The surface that this minibinder covered on BioD, the ATP-dependent dethiobiotin synthetase of Gammaproteobacteria, was a largely nonpolar stretch of β-strands and flanking helices, fringed by polar and charged side chains. All structures here were computer models, and the effects on binding were predicted from them, not measured.

Target sequence: MVYFIAGTDTDSGKTLVASSLLHLASKQGTTLGVKPIASGCEQTPAGLRNSDALALMAESNLNLNYDRVNPFAFAPAIAPHIAAKQVGISLNADLVSAHLKTLPLNEVDFALVKAPVAGDCR

Starting binder: MEDLRELMRRAERGEPVINPIETKNSPEIFRLVRSFIRELERVKNASREEKIKVFEKYGVDYDRLFNYQ

Folding the sequences together gives this model.
Amino acid sequence: MVYFIAGTDTDSGKTLVASSLLHLASKQGTTLGVKPIASGCEQTPAGLRNSDALALMAESNLNLNYDRVNPFAFAPAIAPHIAAKQVGISLNADLVSAHLKTLPLNEVDFALVKAPVAGDCR
Amino acid sequence: MEDLRELMRRAERGEPVINPIETKNSPEIFRLVRSFIRELERVKNASREEKIKVFEKYGVDYDRLFNYQ
């Protein structure tokens, strides 16, 4: 089963709901949570990191590299499509869905995709 | 995965989306997830204590998961 969640990141209930679904499903089978797009990411020695993406990874029992979970990570805390243009990327549904097709979303018992909505700066 | 593309397009247009892309290979997980979401919707405007009771009913540690925020 694949679950798609989109909403504002300022609604902290979305992260809680998403991580709770993964936690609950992990008791019964294999799980994978991904956040393909994030702006306002924190710079670390390992690269840009998003706290929601890290939370989804922590509650997933199938481990993927961070860059497979969050391939479109941007440092500025602005709308993701604007942040992407600043680095020469035209962010759209076709690009993101092409990445998602490379992931084992249909191979796990429960998969979750968390995405921002247009106008969301985070 | 064509459904994922359409769901991404809805998100691009500013639509909030909480949708399953259902498979038949995990019926117990599907029932459990739907039941939990229905309970969360029931208590969405309730007190924090009532929300915690829903999490506890499903064996989900509210405090640990809340700390991700």

The binder's first helix lay against target F4, A93, V96 and L100, and the following loop made backbone hydrogen bonds along the target's first strand. Its other three helices gathered around the target helix bearing L16, S20 and L24, with the last reaching target E59. Each round made one or more swaps in the template, meaning the best design so far.

Round 1 made the swap I21M in the binder's long loop, where isoleucine rested on target V2 and shared a backbone hydrogen bond with it. Predicted binding was reduced, and the template stayed as it was. Methionine kept both interactions and also reached target F4, so the contacts did not explain the loss. A β-branched residue may have been better at holding the loop extended.

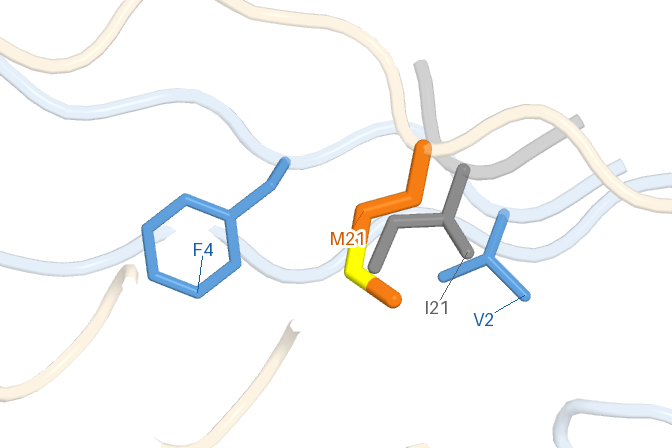
I21M beside target V2 and F4, with the old side chain in gray, the new one in orange and the target's residues in blue. Throughout, dashed lines are the polar contacts of just the one model drawn; only those that persist from model to model count as bonds in the text.

Round 2 tried F55V in helix 3, whose phenylalanine lay against target L16 and S20. Predicted affinity fell sharply, and the swap was dropped. The variant could not be placed reliably on the target. Valine was probably too short to fill the space that the ring had occupied.

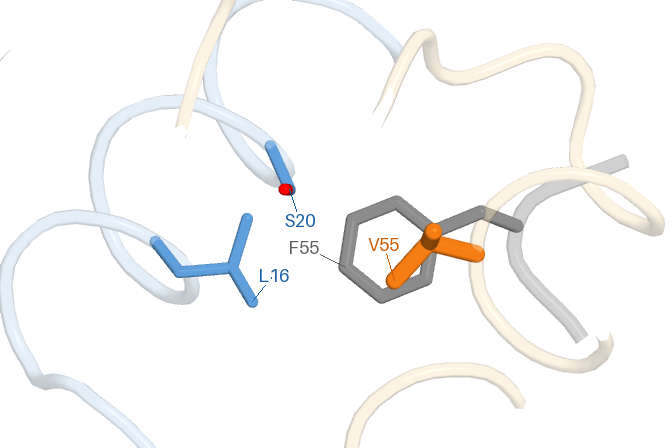
F55V with target L16 and S20.

Round 3 paired E12R with Y68F. In helix 1, E12 touched target N92 and A93 and hydrogen-bonded to the A93 backbone. In helix 4, Y68 sat among target S19, A55, A58 and E59, hydrogen-bonding to the glutamate. The pair came out far behind in the prediction and was discarded, with no dependable model of the complex. Reversing a charge and removing a hydroxyl could each have cost a hydrogen bond, but this round could not separate their effects.

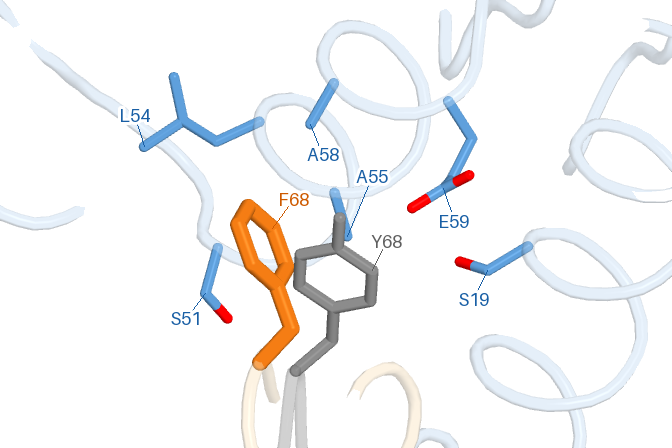
Y68F among target S19, A55, A58, E59 and their neighbours.

Round 4 combined E2G, P20G and L32F. E2 in helix 1 had no lasting target contact, P20 in the loop leaned on target Y3, and L32 in helix 2 met target L24. By the model, the variant was much less likely to bind, and it was set aside. Its position on the target was uncertain. The glycines may have loosened the backbone, or the larger ring may have fitted poorly.

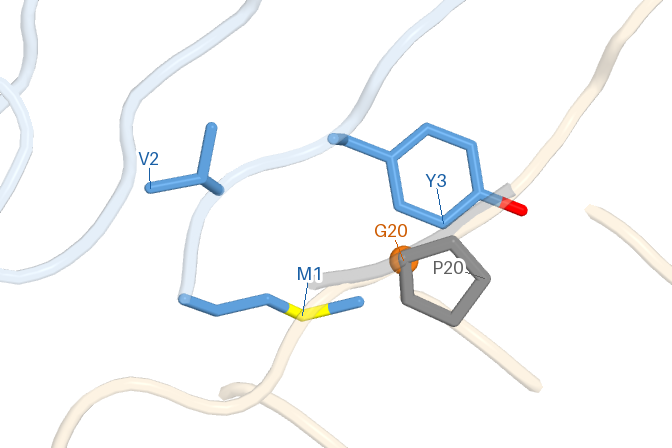
P20G alongside target M1, V2 and Y3.

Round 5 brought M8W, F30Y and R34M. From helix 1, M8 reached among target F4, A93, V96 and A115. In helix 2, F30 touched target M1, while R34 had no regular partner on the target. Predicted binding improved, and this variant became the template.

Tryptophan kept the methionine's partners and extended to target P36, I37, V113 and P116. Y30 still touched target M1 and M34 stayed clear of the interface, while binder R9 lost a salt bridge to target D94. Fuller occupation of a nonpolar hollow by the broad indole ring was the likeliest explanation, although none of the three swaps was tested alone.

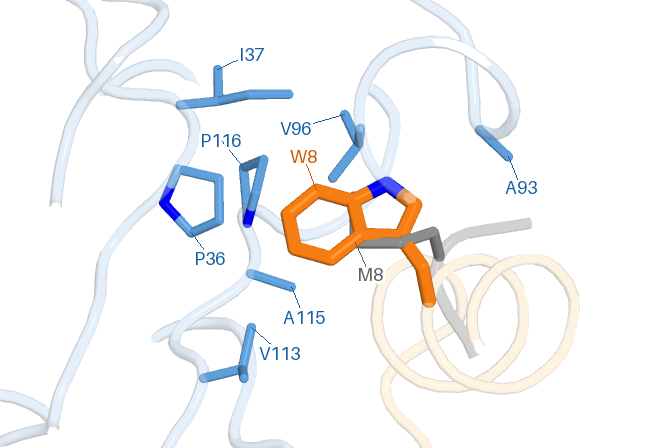
M8W amid target P36, I37, A93, V96, V113, A115 and P116.

Round 6 tested E2M, near the start of helix 1, where glutamate made no persistent contact with the target. Predicted binding was essentially unchanged, so the template kept E2. Methionine found target V2, but a contact so near the end of the chain was perhaps too exposed or mobile to add much.

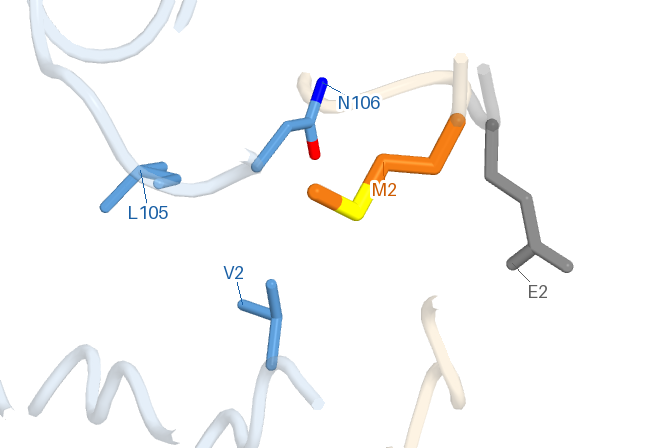
E2M near target V2, L105 and N106.

Round 7 made the swap I18L at a loop residue that, in the template, lay over target M1 and Y3. The two designs came out about level in the prediction, and isoleucine stayed. Leucine met the same residues, suggesting that this spot accepted either branching pattern in a nonpolar side chain of that size.

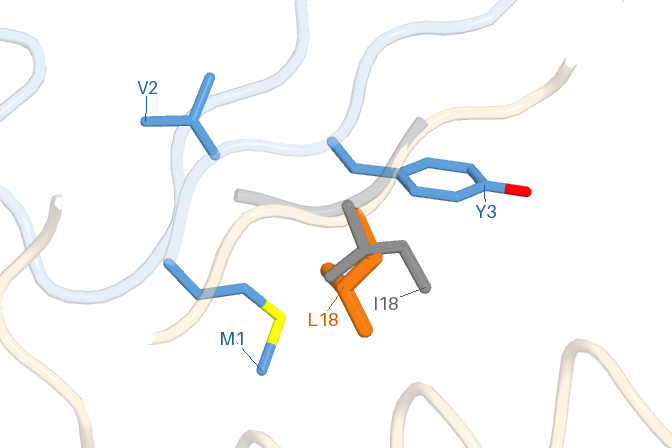
I18L with target M1, V2 and Y3.

Round 8 introduced Y58M in helix 3. The tyrosine covered target L24, and its backbone hydrogen-bonded to target K27. The swap was predicted to weaken binding and was not kept. Methionine still touched L24, but the bond to K27 disappeared, as did the contact of binder V60 with target H23. The rigid ring may have helped seat the end of this helix and the loop beyond it.

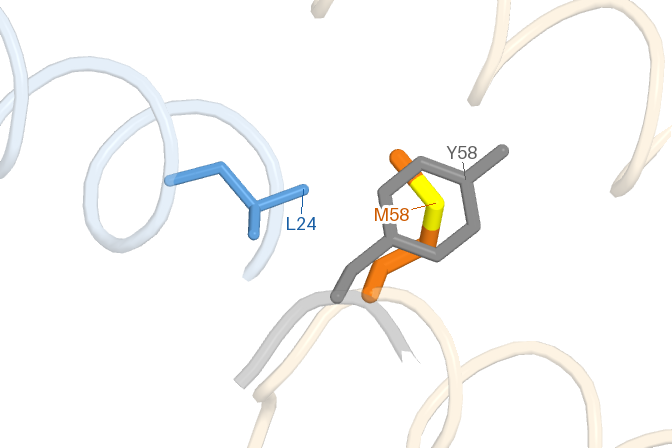
Y58M next to target L24.

Round 9 joined V17T to R64D. Binder V17, in the long loop, lay against target F4 and paired with its backbone. R64, in helix 4, formed a salt bridge with target E59 and a hydrogen bond with target H23. Predicted affinity decreased greatly, and neither swap was retained.

Threonine made its backbone bond to target A6 instead and no longer rested on F4. Aspartate held no stable contact, and nearby binder L65 drew away from target E59. Placing a negative charge near that glutamate was a plausible cause, though the shifted loop may have shared the blame.

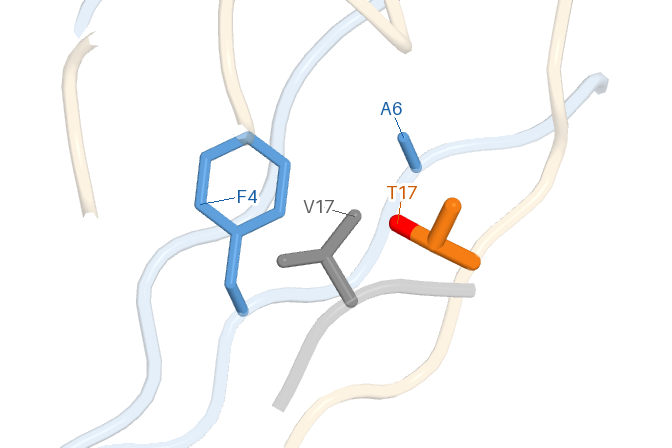
V17T near target F4 and A6, with the old binder laid onto the new pose.

Round 10 tried V17I by itself, at the same binder valine that touched target F4 and bonded to its backbone. The prediction hardly moved, and the template stood. Isoleucine preserved the hydrogen bond but lost the packing against F4, which suggested that this packing contributed little.

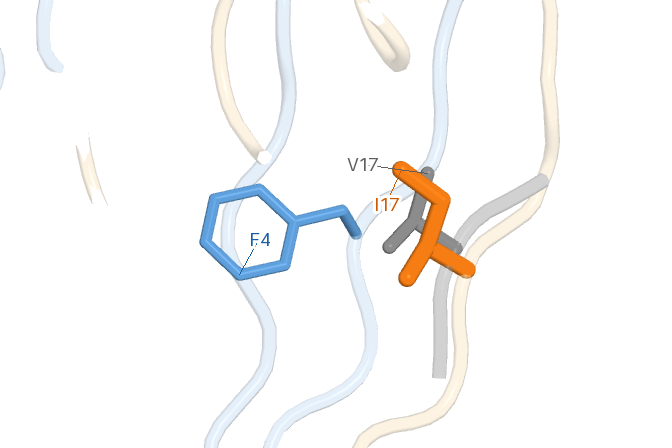
V17I beside target F4.

Round 11 took Y68F alone, changing the tyrosine that nestled against target S19, A55, A58 and E59 and hydrogen-bonded to the last. The variant fell behind in the prediction, so tyrosine remained. Phenylalanine kept the alanines but lost S19 and E59, hydrogen bond included. The hydroxyl thus appeared to tie the ring to the polar side of this site. The setback was smaller than in round 3, hinting that E12R had also done harm, although the templates differed.

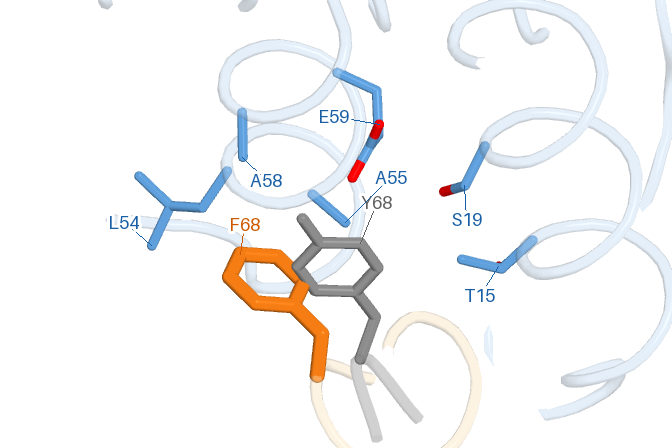
Y68F with target T15, S19, L54, A55, A58 and E59.

Round 12 coupled I18V with L65M. I18 rested on target M1 and Y3, and L65, in helix 4, on target S19, S20 and E59. Together the swaps were predicted to strengthen binding, and both entered the template.

Valine kept the isoleucine's partners, while methionine added target L16 and H23 to those of leucine. Binder R64 gave up its hydrogen bond to H23. A longer, unbranched side chain at position 65 may have followed the target helix more closely, but a contribution from the smaller residue at 18 could not be excluded.

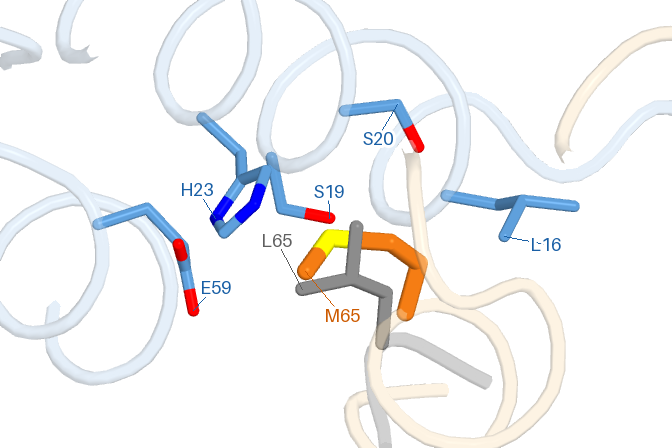
L65M against target L16, S19, S20, H23 and E59.

Round 13 applied V18Y, K24M and V33F. In the loop, V18 lay on target M1 and Y3, and K24 only grazed target D109. V33, in helix 2, met target M1 and F110. Predicted binding was greatly reduced, and all three swaps were left behind.

Y18 merely brushed target Y3 and F4, and M24 had only faint contact with target M1. F33 pressed against target Y3, L21, A25 and F110, but its binder neighbours I29 and Y30 lost target D109 and M1, respectively. The ring may have wedged helix 2 out of place, or the loss may have come from poorer packing in the loop.

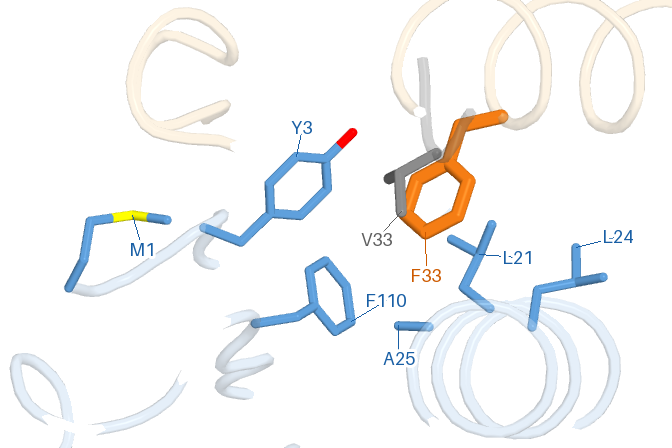
V33F among target M1, Y3, L21, L24, A25 and F110.

Round 14 comprised E15K, Y58A and V60A. The loop residue E15 skimmed target F4. Y58 covered target L24 and bonded through its backbone to K27, and V60, just after helix 3, touched target S20 and H23. The model rated this variant far less likely to bind, and the template was retained. No trustworthy bound arrangement emerged. Cutting two neighbouring side chains back to alanine probably stripped packing from the target helix, though the charge reversal could also have mattered.

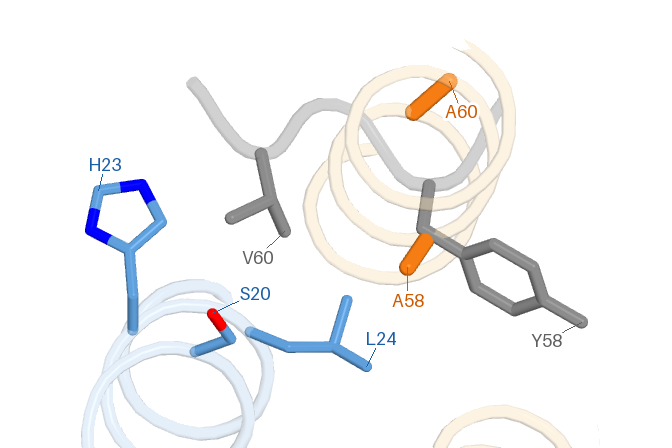
V60A and Y58A near target S20, H23 and L24, with the variant laid onto the earlier design's pose.

Round 15 made the swap L7N in helix 1, where leucine touched target F4. Predicted affinity increased, and the template took on N7. Asparagine still lay against F4, while contacts around it shifted: binder L4 gained target F4, R5 gained target S97 and N19 gained target Y3, whereas binder A11 and P16 lost F4 and Y3, respectively. The contact at position 7 did not itself explain the gain. A smaller, polar residue may have let the helix and loop settle differently.

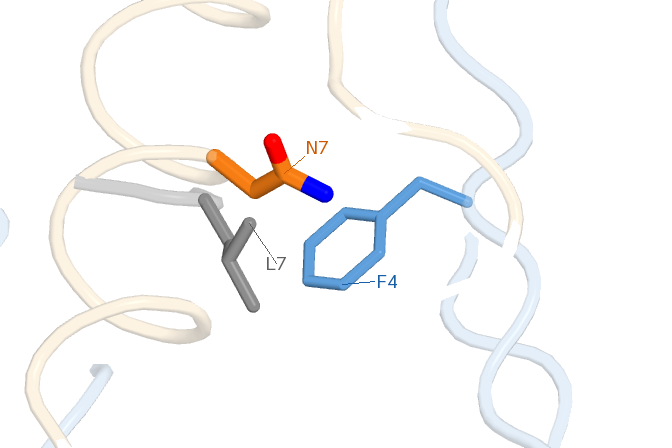
L7N next to target F4.

Round 16 reversed a loop charge with K24E. In this template, the lysine lay against target D109 and formed a salt bridge with it. Predicted binding stayed about the same, and K24 was kept. Glutamate made no lasting contact, but binder N25 gained hydrogen bonds to the backbone of target N106 and V108. These may have compensated, or the salt bridge may have been worth little, as is common for ion pairs exposed to water.

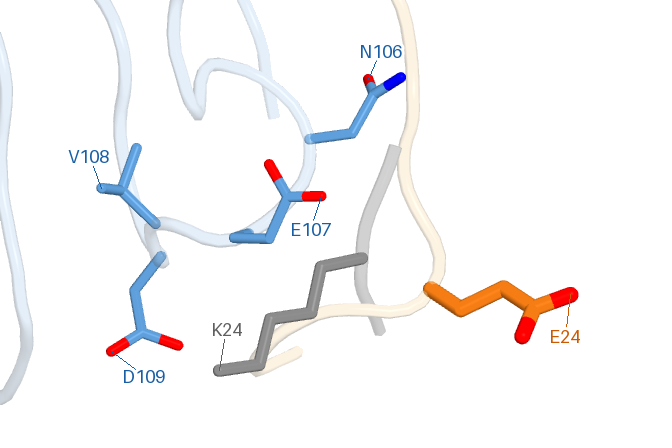
K24E beside target N106, E107, V108 and D109.

Round 17 combined L4F, T23H and F55W. In helix 1, L4 touched target F4, L100 and L105. The loop residue T23 met target N106 and hydrogen-bonded to the backbone of target M1, and F55 in helix 3 lay on target L16 and S20. There was no appreciable change in predicted affinity, and the template was left alone.

The new phenylalanine added target V2, histidine kept N106 but lost the hydrogen bond, and tryptophan kept L16 and S20 while forming a hydrogen bond to the serine. Gains and losses may have cancelled. Set beside F55V, the result suggested that position 55 tolerated a larger ring much better than a short side chain.

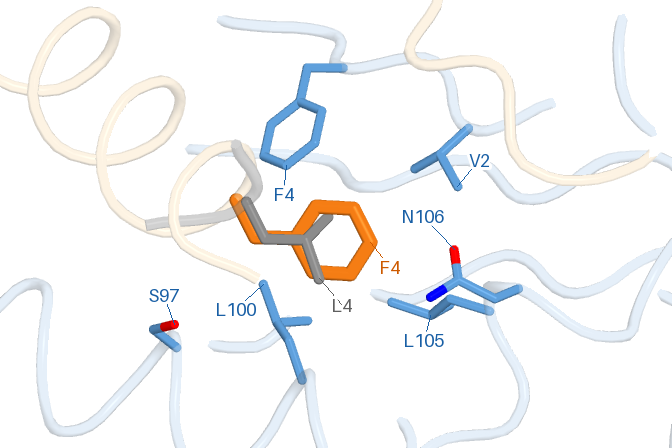
Binder L4F with target V2, F4, S97, L100, L105 and N106.

The best design overall was the template from round 15, which carried L7N, M8W, I18V, F30Y, R34M and L65M. It came out far ahead of the starting binder in the prediction, and its interface was modelled with confidence.

Final binder: MEDLRENWRRAERGEPVVNPIETKNSPEIYRLVMSFIRELERVKNASREEKIKVFEKYGVDYDRMFNYQ

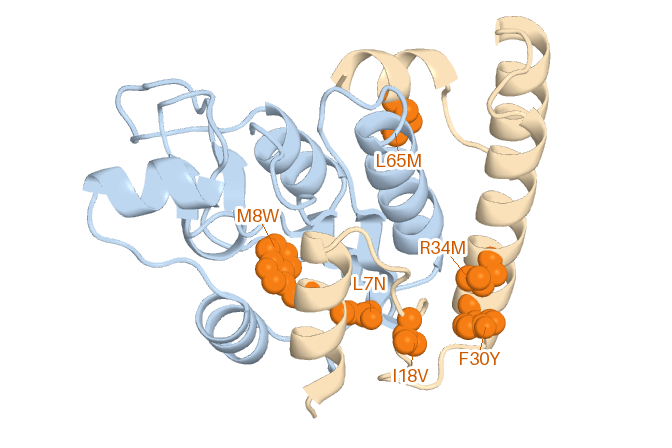
The whole final complex, with the target in pale blue, the binder in pale orange and the side chains that differ from the start as orange spheres.

On the strand side of this target, the predictions favored a large aromatic residue at binder position 8, in the hollow lined by target P36, I37, V96 and V113, although tryptophan was only tested alongside other swaps. Asparagine was preferred to leucine at position 7. In the loop along the target's first strand, the better designs had modest aliphatic residues: valine or isoleucine at 17, valine, isoleucine or leucine at 18, and isoleucine rather than methionine at 21.

Along the target's helices, the predictions favored aromatic rings at binder positions 55 and 58, and tyrosine at 68 with its hydroxyl available to target E59. On the less direct evidence of combined swaps, they also favored valine at 60, arginine at 64 and a flexible methionine at 65. The swaps made singly at positions 2 and 24 mattered little. The clearest changes to avoid were removing the rings at 55 or 58 and the hydroxyl at 68. Glycine at 20, bulky rings at 18 and 33, and charge reversals at 12 and 64 were suspect too, since each belonged to a combination predicted to bind far less well.